The binding site on this carrier domain-containing protein from Mesorhizobium posed a problem of mixed chemistry. Its largely helical surface set aspartate and glutamate carboxylates among aliphatic, aromatic and small polar side chains. Covering nonpolar groups is generally favorable, but stripping water from the charged and polar groups beside them carries a cost that new interactions must repay.

Target sequence: MTLLEIEQLVLKTLNALVAEKVEVSMTTRMRDLGLDSLDYNELATAIESRLGWFVDDYKLWQYESVRHVADAVASQELRTAEPPAVRQLLE

Starting minibinder, 91 residues: SRLREAEVIAYVYDQEGREQIFRITAPYPVGSSKKEVIRAALKKLAKLLGTDEDNYPVLLELDYIDANGERRFIEHGLTLPRQDVIAWKRQ

All structures and binding effects described here were predicted by computation, and none was measured in a laboratory. A script chose the changes, and each mutant was made from and compared with the best design so far, called the incumbent.

L78Y, in the binder's fourth strand, ranked far lower than the starting design and was discarded. Binder Leu78 had rested against target Ser37, Leu38 and Asn41. The mutant could not be placed reliably on the target, so its contacts were unknown, although the larger, more rigid tyrosine may have been a poor fit for that space.

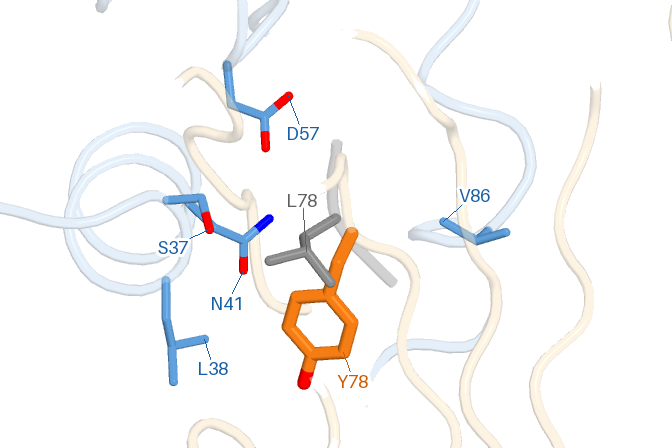
L78Y is overlaid on the earlier design's pose, with the old side chain in gray, the new one in orange and target Ser37, Leu38, Asn41, Asp57 and Val86 in blue. Each close-up shows one of several predicted models, with close polar atoms joined by dashes; the discussion ignores those that don't recur across predictions.

P57R/T79S/R90Q made predicted binding much stronger, and this mutant became the incumbent. In the third strand, binder Pro57 had made no consistent contact, whereas Arg57 formed salt bridges with target Asp56 and Asp57. In the fourth strand, binder Ser79 kept the threonine's hydrogen bond to target Asp57 and its packing against target Tyr58, and added a backbone hydrogen bond to that aspartate. Position 90, in the binder's second helix, stayed out of steady contact, and binder Pro81 lost touch with target Ser37. Better pairing with the aspartates probably explained the gain, but no single change could be credited.

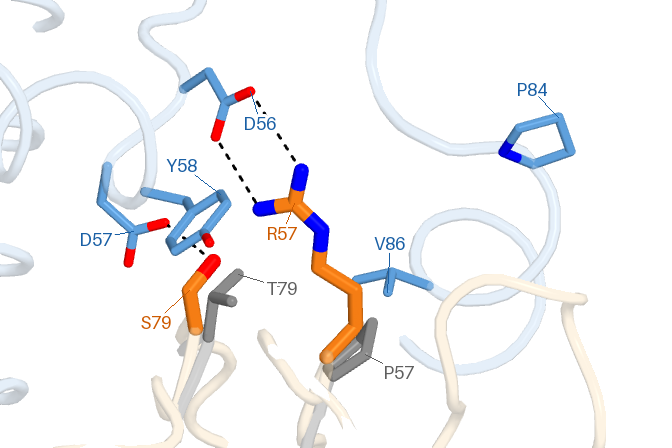
T79S and P57R are shown with target Asp56, Asp57, Tyr58, Pro84 and Val86.

R39E, in the first helix, left the design far less likely to bind, by the model, and was not kept. Binder Arg39 had formed salt bridges with target Asp36 and Asp39. Glutamate preserved the packing against target Leu38 but put a negative charge near target Asp36, suggesting that attraction had given way to repulsion. Elsewhere, binder Leu59 gained contact with target Val86, and binder Tyr13 parted from target Leu89.

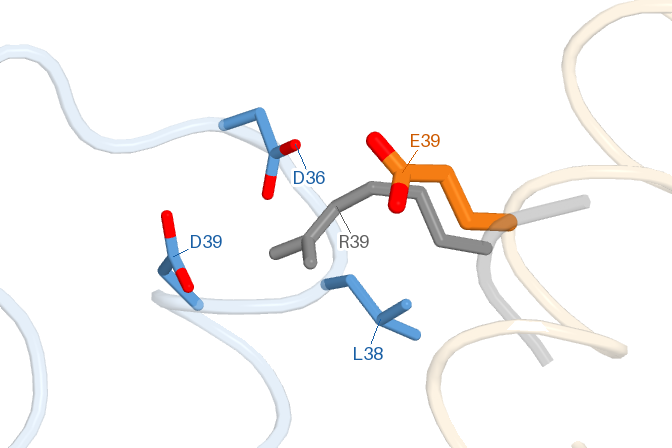
R39E is shown beside target Asp36, Leu38 and Asp39.

S79N was predicted to diminish binding sharply, so serine stayed. Asparagine still hydrogen-bonded to target Asp57 and lay against target Tyr58, but the backbone hydrogen bond disappeared. So did the salt bridges from binder Arg57 and the contact between binder Tyr13 and target Leu89. The longer side chain may have disturbed the close fit around the target aspartates, even though it remained polar.

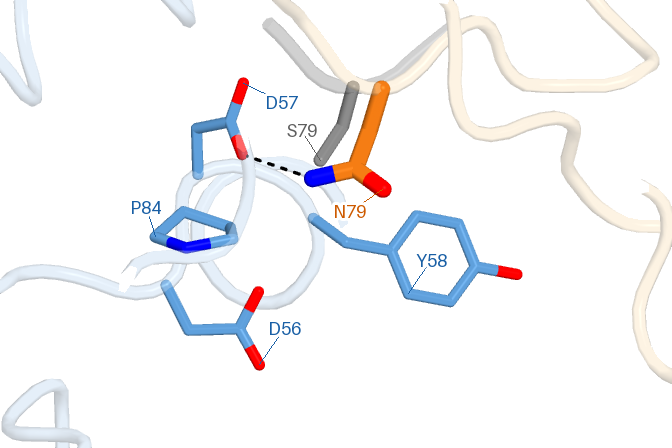
S79N appears with target Asp56, Asp57, Tyr58 and Pro84.

P27E, in the second strand, ranked higher and was carried forward into the new incumbent. Neither proline nor glutamate made a lasting contact with the target, so the contacts did not explain the improvement.

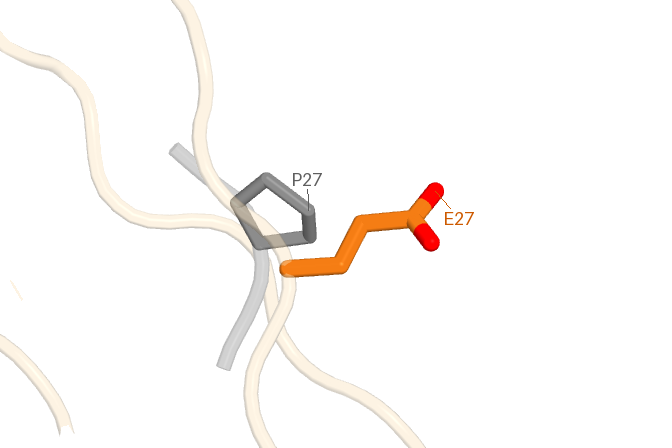
P27E is shown with no target residue near enough to be drawn.

With K35I/R39H/E75V, predicted binding was far weaker, and the incumbent stood. In the first helix, binder Lys35 had formed salt bridges with target Asp39 and Glu42, alongside those from binder Arg39. Binder Glu75, in the fourth strand, had touched target Leu90. The mutant had no dependable bound arrangement. Removing positive charge opposite the acidic patch was a plausible cause, although the three changes could not be separated.

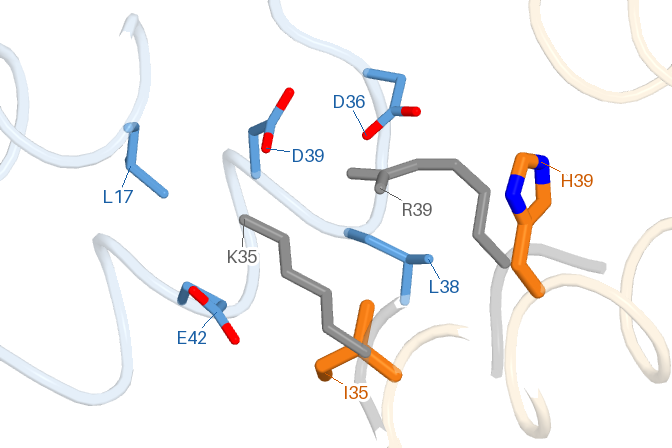
K35I and R39H are shown with target Leu17, Asp36, Leu38, Asp39 and Glu42.

R57N ranked lower than the incumbent and was dropped. Asparagine retained the arginine's contact with target Val86 but not its salt bridges to target Asp56 and Asp57. Because this change was made alone, it supported the inference that a long, positively charged side chain was useful at this point on the third strand.

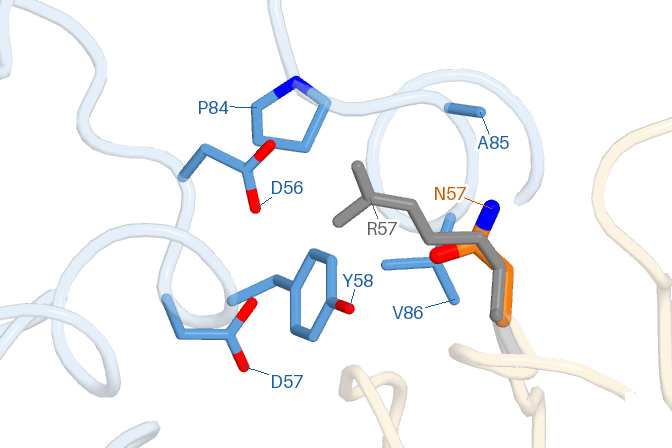
R57N is shown among target Asp56, Asp57, Tyr58, Pro84, Ala85 and Val86.

The K35E/D54T/L59F mutant was much less likely to bind, by the model, and was set aside. Binder Glu35 still lay against target Leu38, but it forfeited the lysine's salt bridges and brought a like charge close to target Glu42. In a binder loop, Thr54 lost the aspartate's glancing contact with target Tyr58. In the third strand, binder Phe59 met target Ala85, Val86 and Leu89 instead of Leu90, while binder Tyr13 lost contact with target Leu89. The charge reversal was the likeliest liability, by analogy with R39E, but it was not tested alone.

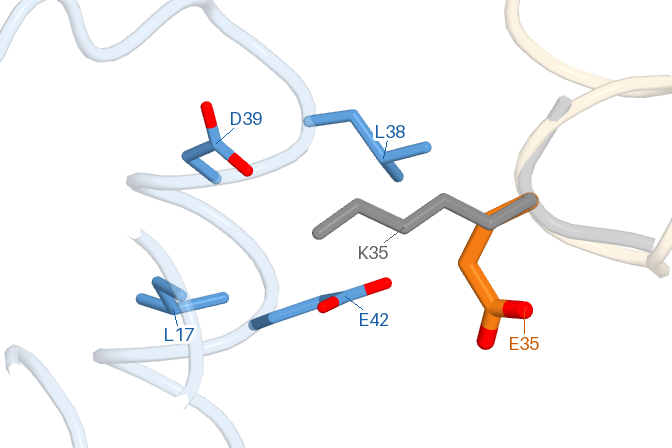
K35E appears beside target Leu17, Leu38, Asp39 and Glu42.

Y13I/K35Y/S79N ranked far lower, and none of its changes was retained. Binder Tyr13, in the first strand, had covered target Val86 and Leu89, whereas the smaller isoleucine made no consistent contact. Binder Tyr35 packed against target Leu38 and Glu42 but could not form salt bridges. As before, binder Asn79 lacked the backbone hydrogen bond, and the salt bridges from binder Arg57 vanished. Some packing was gained elsewhere, on target Ser37 and Leu38, but evidently did not compensate. Since S79N alone had been very costly, the effects of the other two changes remained uncertain.

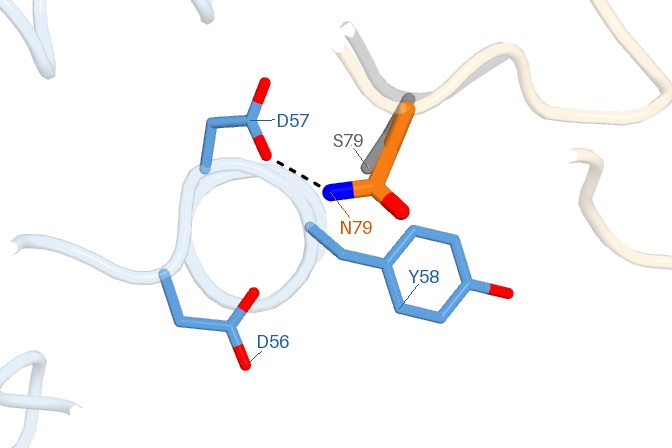
S79N is shown with target Asp56, Asp57 and Tyr58.

L78H/S79F/P81K, all in the fourth strand, was predicted to diminish binding greatly and was rejected. Binder His78 kept contact with target Ser37 and Leu38 but not Asn41. Binder Phe79 lay against target Tyr58 with no hydrogen bonds to target Asp57, and binder Lys81 touched target Trp61 but lost the proline's contact with target Tyr58. Also missing were the links from binder Arg57, His76 and Gln83 to target Asp56, Asn41 and Trp61, respectively. Together, the larger side chains may have kept the strand from seating closely enough to make its polar contacts.

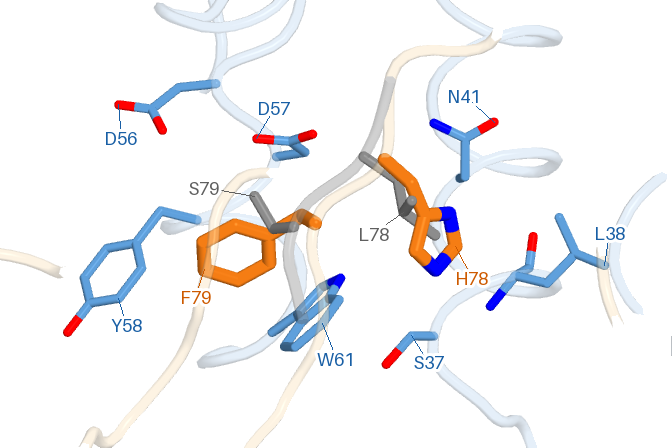
L78H and S79F are shown with target Ser37, Leu38, Asn41, Asp56, Asp57, Tyr58 and Trp61.

L42Y, in the first helix, gave much weaker predicted binding and was not adopted. Binder Leu42 had only grazed target Leu38, and tyrosine found no steady partner on the target. Binder Arg57 lost its salt bridge to target Asp56, while binder Leu59 gained contact with target Val86. These shifts did not readily account for so large a drop, though the bulky ring might have disturbed the binder's own packing.

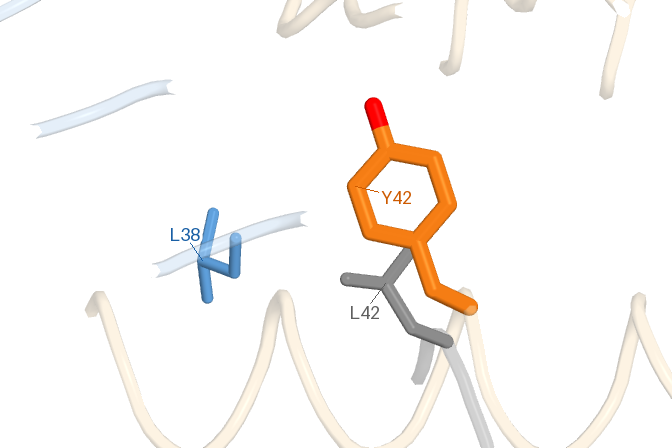
L42Y is shown near target Leu38.

D54V ranked about level with the incumbent, which was retained. At this binder loop position, valine brushed target Tyr58 as lightly as aspartate had. The side chain appeared too peripheral for the removal of its charge to matter.

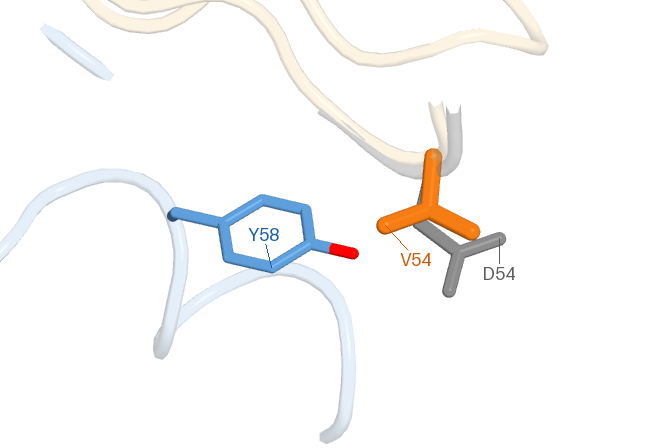
D54V is shown with target Tyr58.

K35H/R39K/D54V made the design less likely to bind, by the model, and was not carried forward. Binder His35 offered a hydrogen bond to target Glu42 in place of the lysine's salt bridges, and binder Lys39 paired with target Asp36 but no longer with target Asp39. Both still touched target Leu38, and binder Val54 stayed at the margin. Binder Leu78 and Asp84 lost their packing against target Ser37 and Trp61, respectively. As D54V alone had been neutral, reduced charge pairing by the first helix was the probable cause: histidine is mostly uncharged at neutral pH, and lysine spans neighboring carboxylates less readily than arginine.

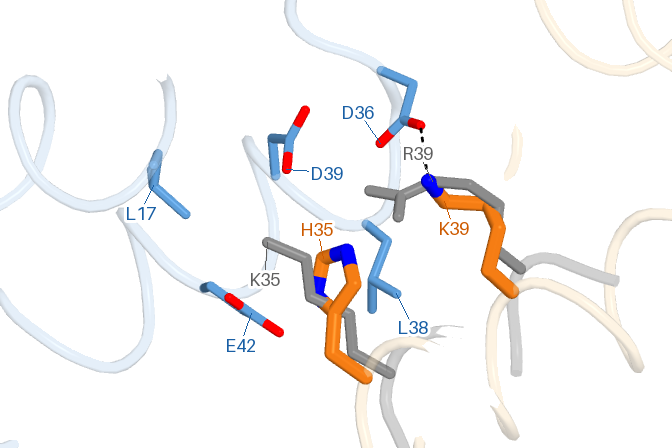
K35H and R39K appear with target Leu17, Asp36, Leu38, Asp39 and Glu42.

For I38L/N55M/S79D, predicted binding was far weaker, leaving the incumbent in place. Leucine at binder position 38, in the first helix, contacted target Leu38 as isoleucine had. Binder Met55, in the third strand, kept the contact with target Tyr58 and also reached target Trp61. Binder Asp79 touched that tryptophan too, but it replaced the serine's hydrogen bonds with a negative charge near target Asp57, and binder Arg57 lost its salt bridges. Repulsion at this spot was a reasonable explanation, though the mutant did not isolate it.

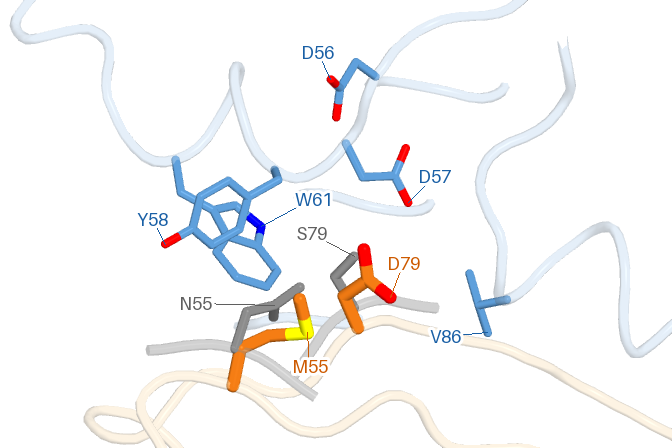
S79D and N55M are shown with target Asp56, Asp57, Tyr58, Trp61 and Val86.

D54L left predicted binding essentially unchanged, so aspartate stayed. Leucine, like valine, only skimmed target Tyr58, again suggesting that added nonpolar surface on this binder loop had little to pack against.

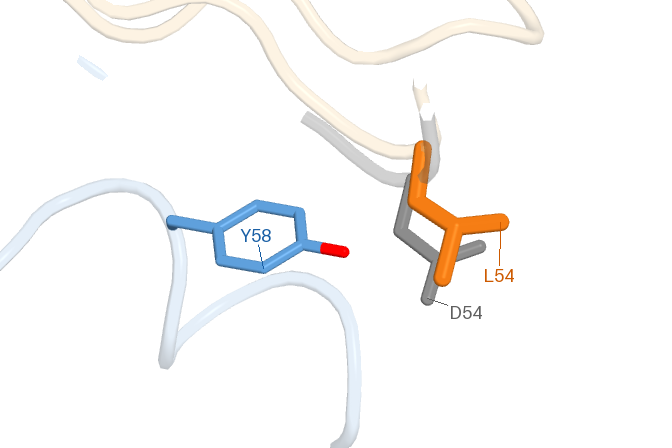
D54L is shown beside target Tyr58.

W88L, in the second helix, was predicted to boost binding and was kept. Binder Trp88 had rested against target Asp36, whereas leucine made no persistent contact. Binder Lys35 also lost its salt bridge to target Asp39, and binder Leu78 its contact with target Leu38. A large ring beside a carboxylate may have been unhelpful, but the contacts showed only losses and did not explain the gain.

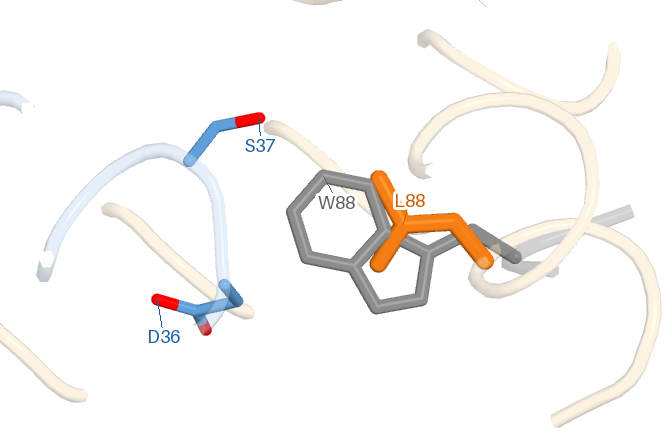
W88L is shown with target Asp36 and Ser37.

The best design overall carried P27E/P57R/T79S/W88L/R90Q. It ranked far higher than the starting design, and its interface was predicted with confidence.

Final sequence: SRLREAEVIAYVYDQEGREQIFRITAEYPVGSSKKEVIRAALKKLAKLLGTDEDNYRVLLELDYIDANGERRFIEHGLSLPRQDVIALKQQ

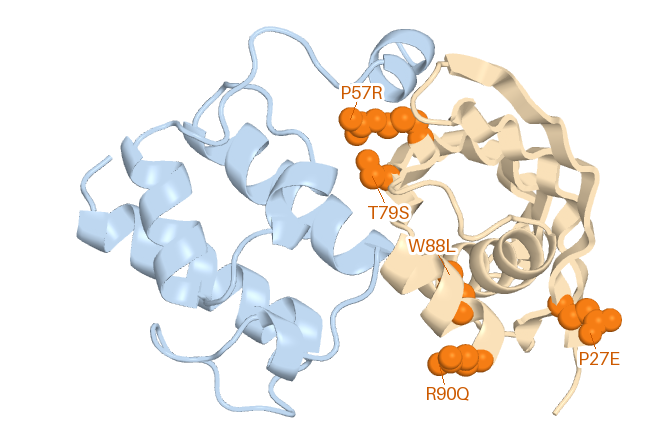
The whole final complex is shown with the target in pale blue, the binder in pale orange and the side chains that differ from the start as orange spheres.

Taken together, the predictions favored a binder that met each acidic patch on the target with positive charge. Binder Lys35 paired with target Glu42, binder Arg39 with target Asp36 and Asp39, and binder Arg57 with target Asp56 and Asp57. They also favored a closely fitted fourth strand, with the aliphatic binder Leu78 against target Ser37 and Asn41, and the small, neutral binder Ser79 hydrogen-bonded to target Asp57.

The rest of the modelled interface was not tested one change at a time. Binder His76 and Gly77 hydrogen-bonded to target Asn41, and binder Asp84 to target Ser37. Binder Tyr13 and Leu59 covered the nonpolar patch of target Val86, Leu89 and Leu90, binder Ile38 met target Leu38, and binder Asn55, Pro81 and Gln83 lay along target Tyr58 and Trp61. At the margins, binder position 54 tolerated valine or leucine, while binder Glu27 and Leu88 were preferred without any steady contact. The predictions argued against negative or neutral replacements for the binder's salt-bridging lysine and arginines, against aromatic bulk at binder positions 42 and 78, and against larger or acidic side chains at binder position 79.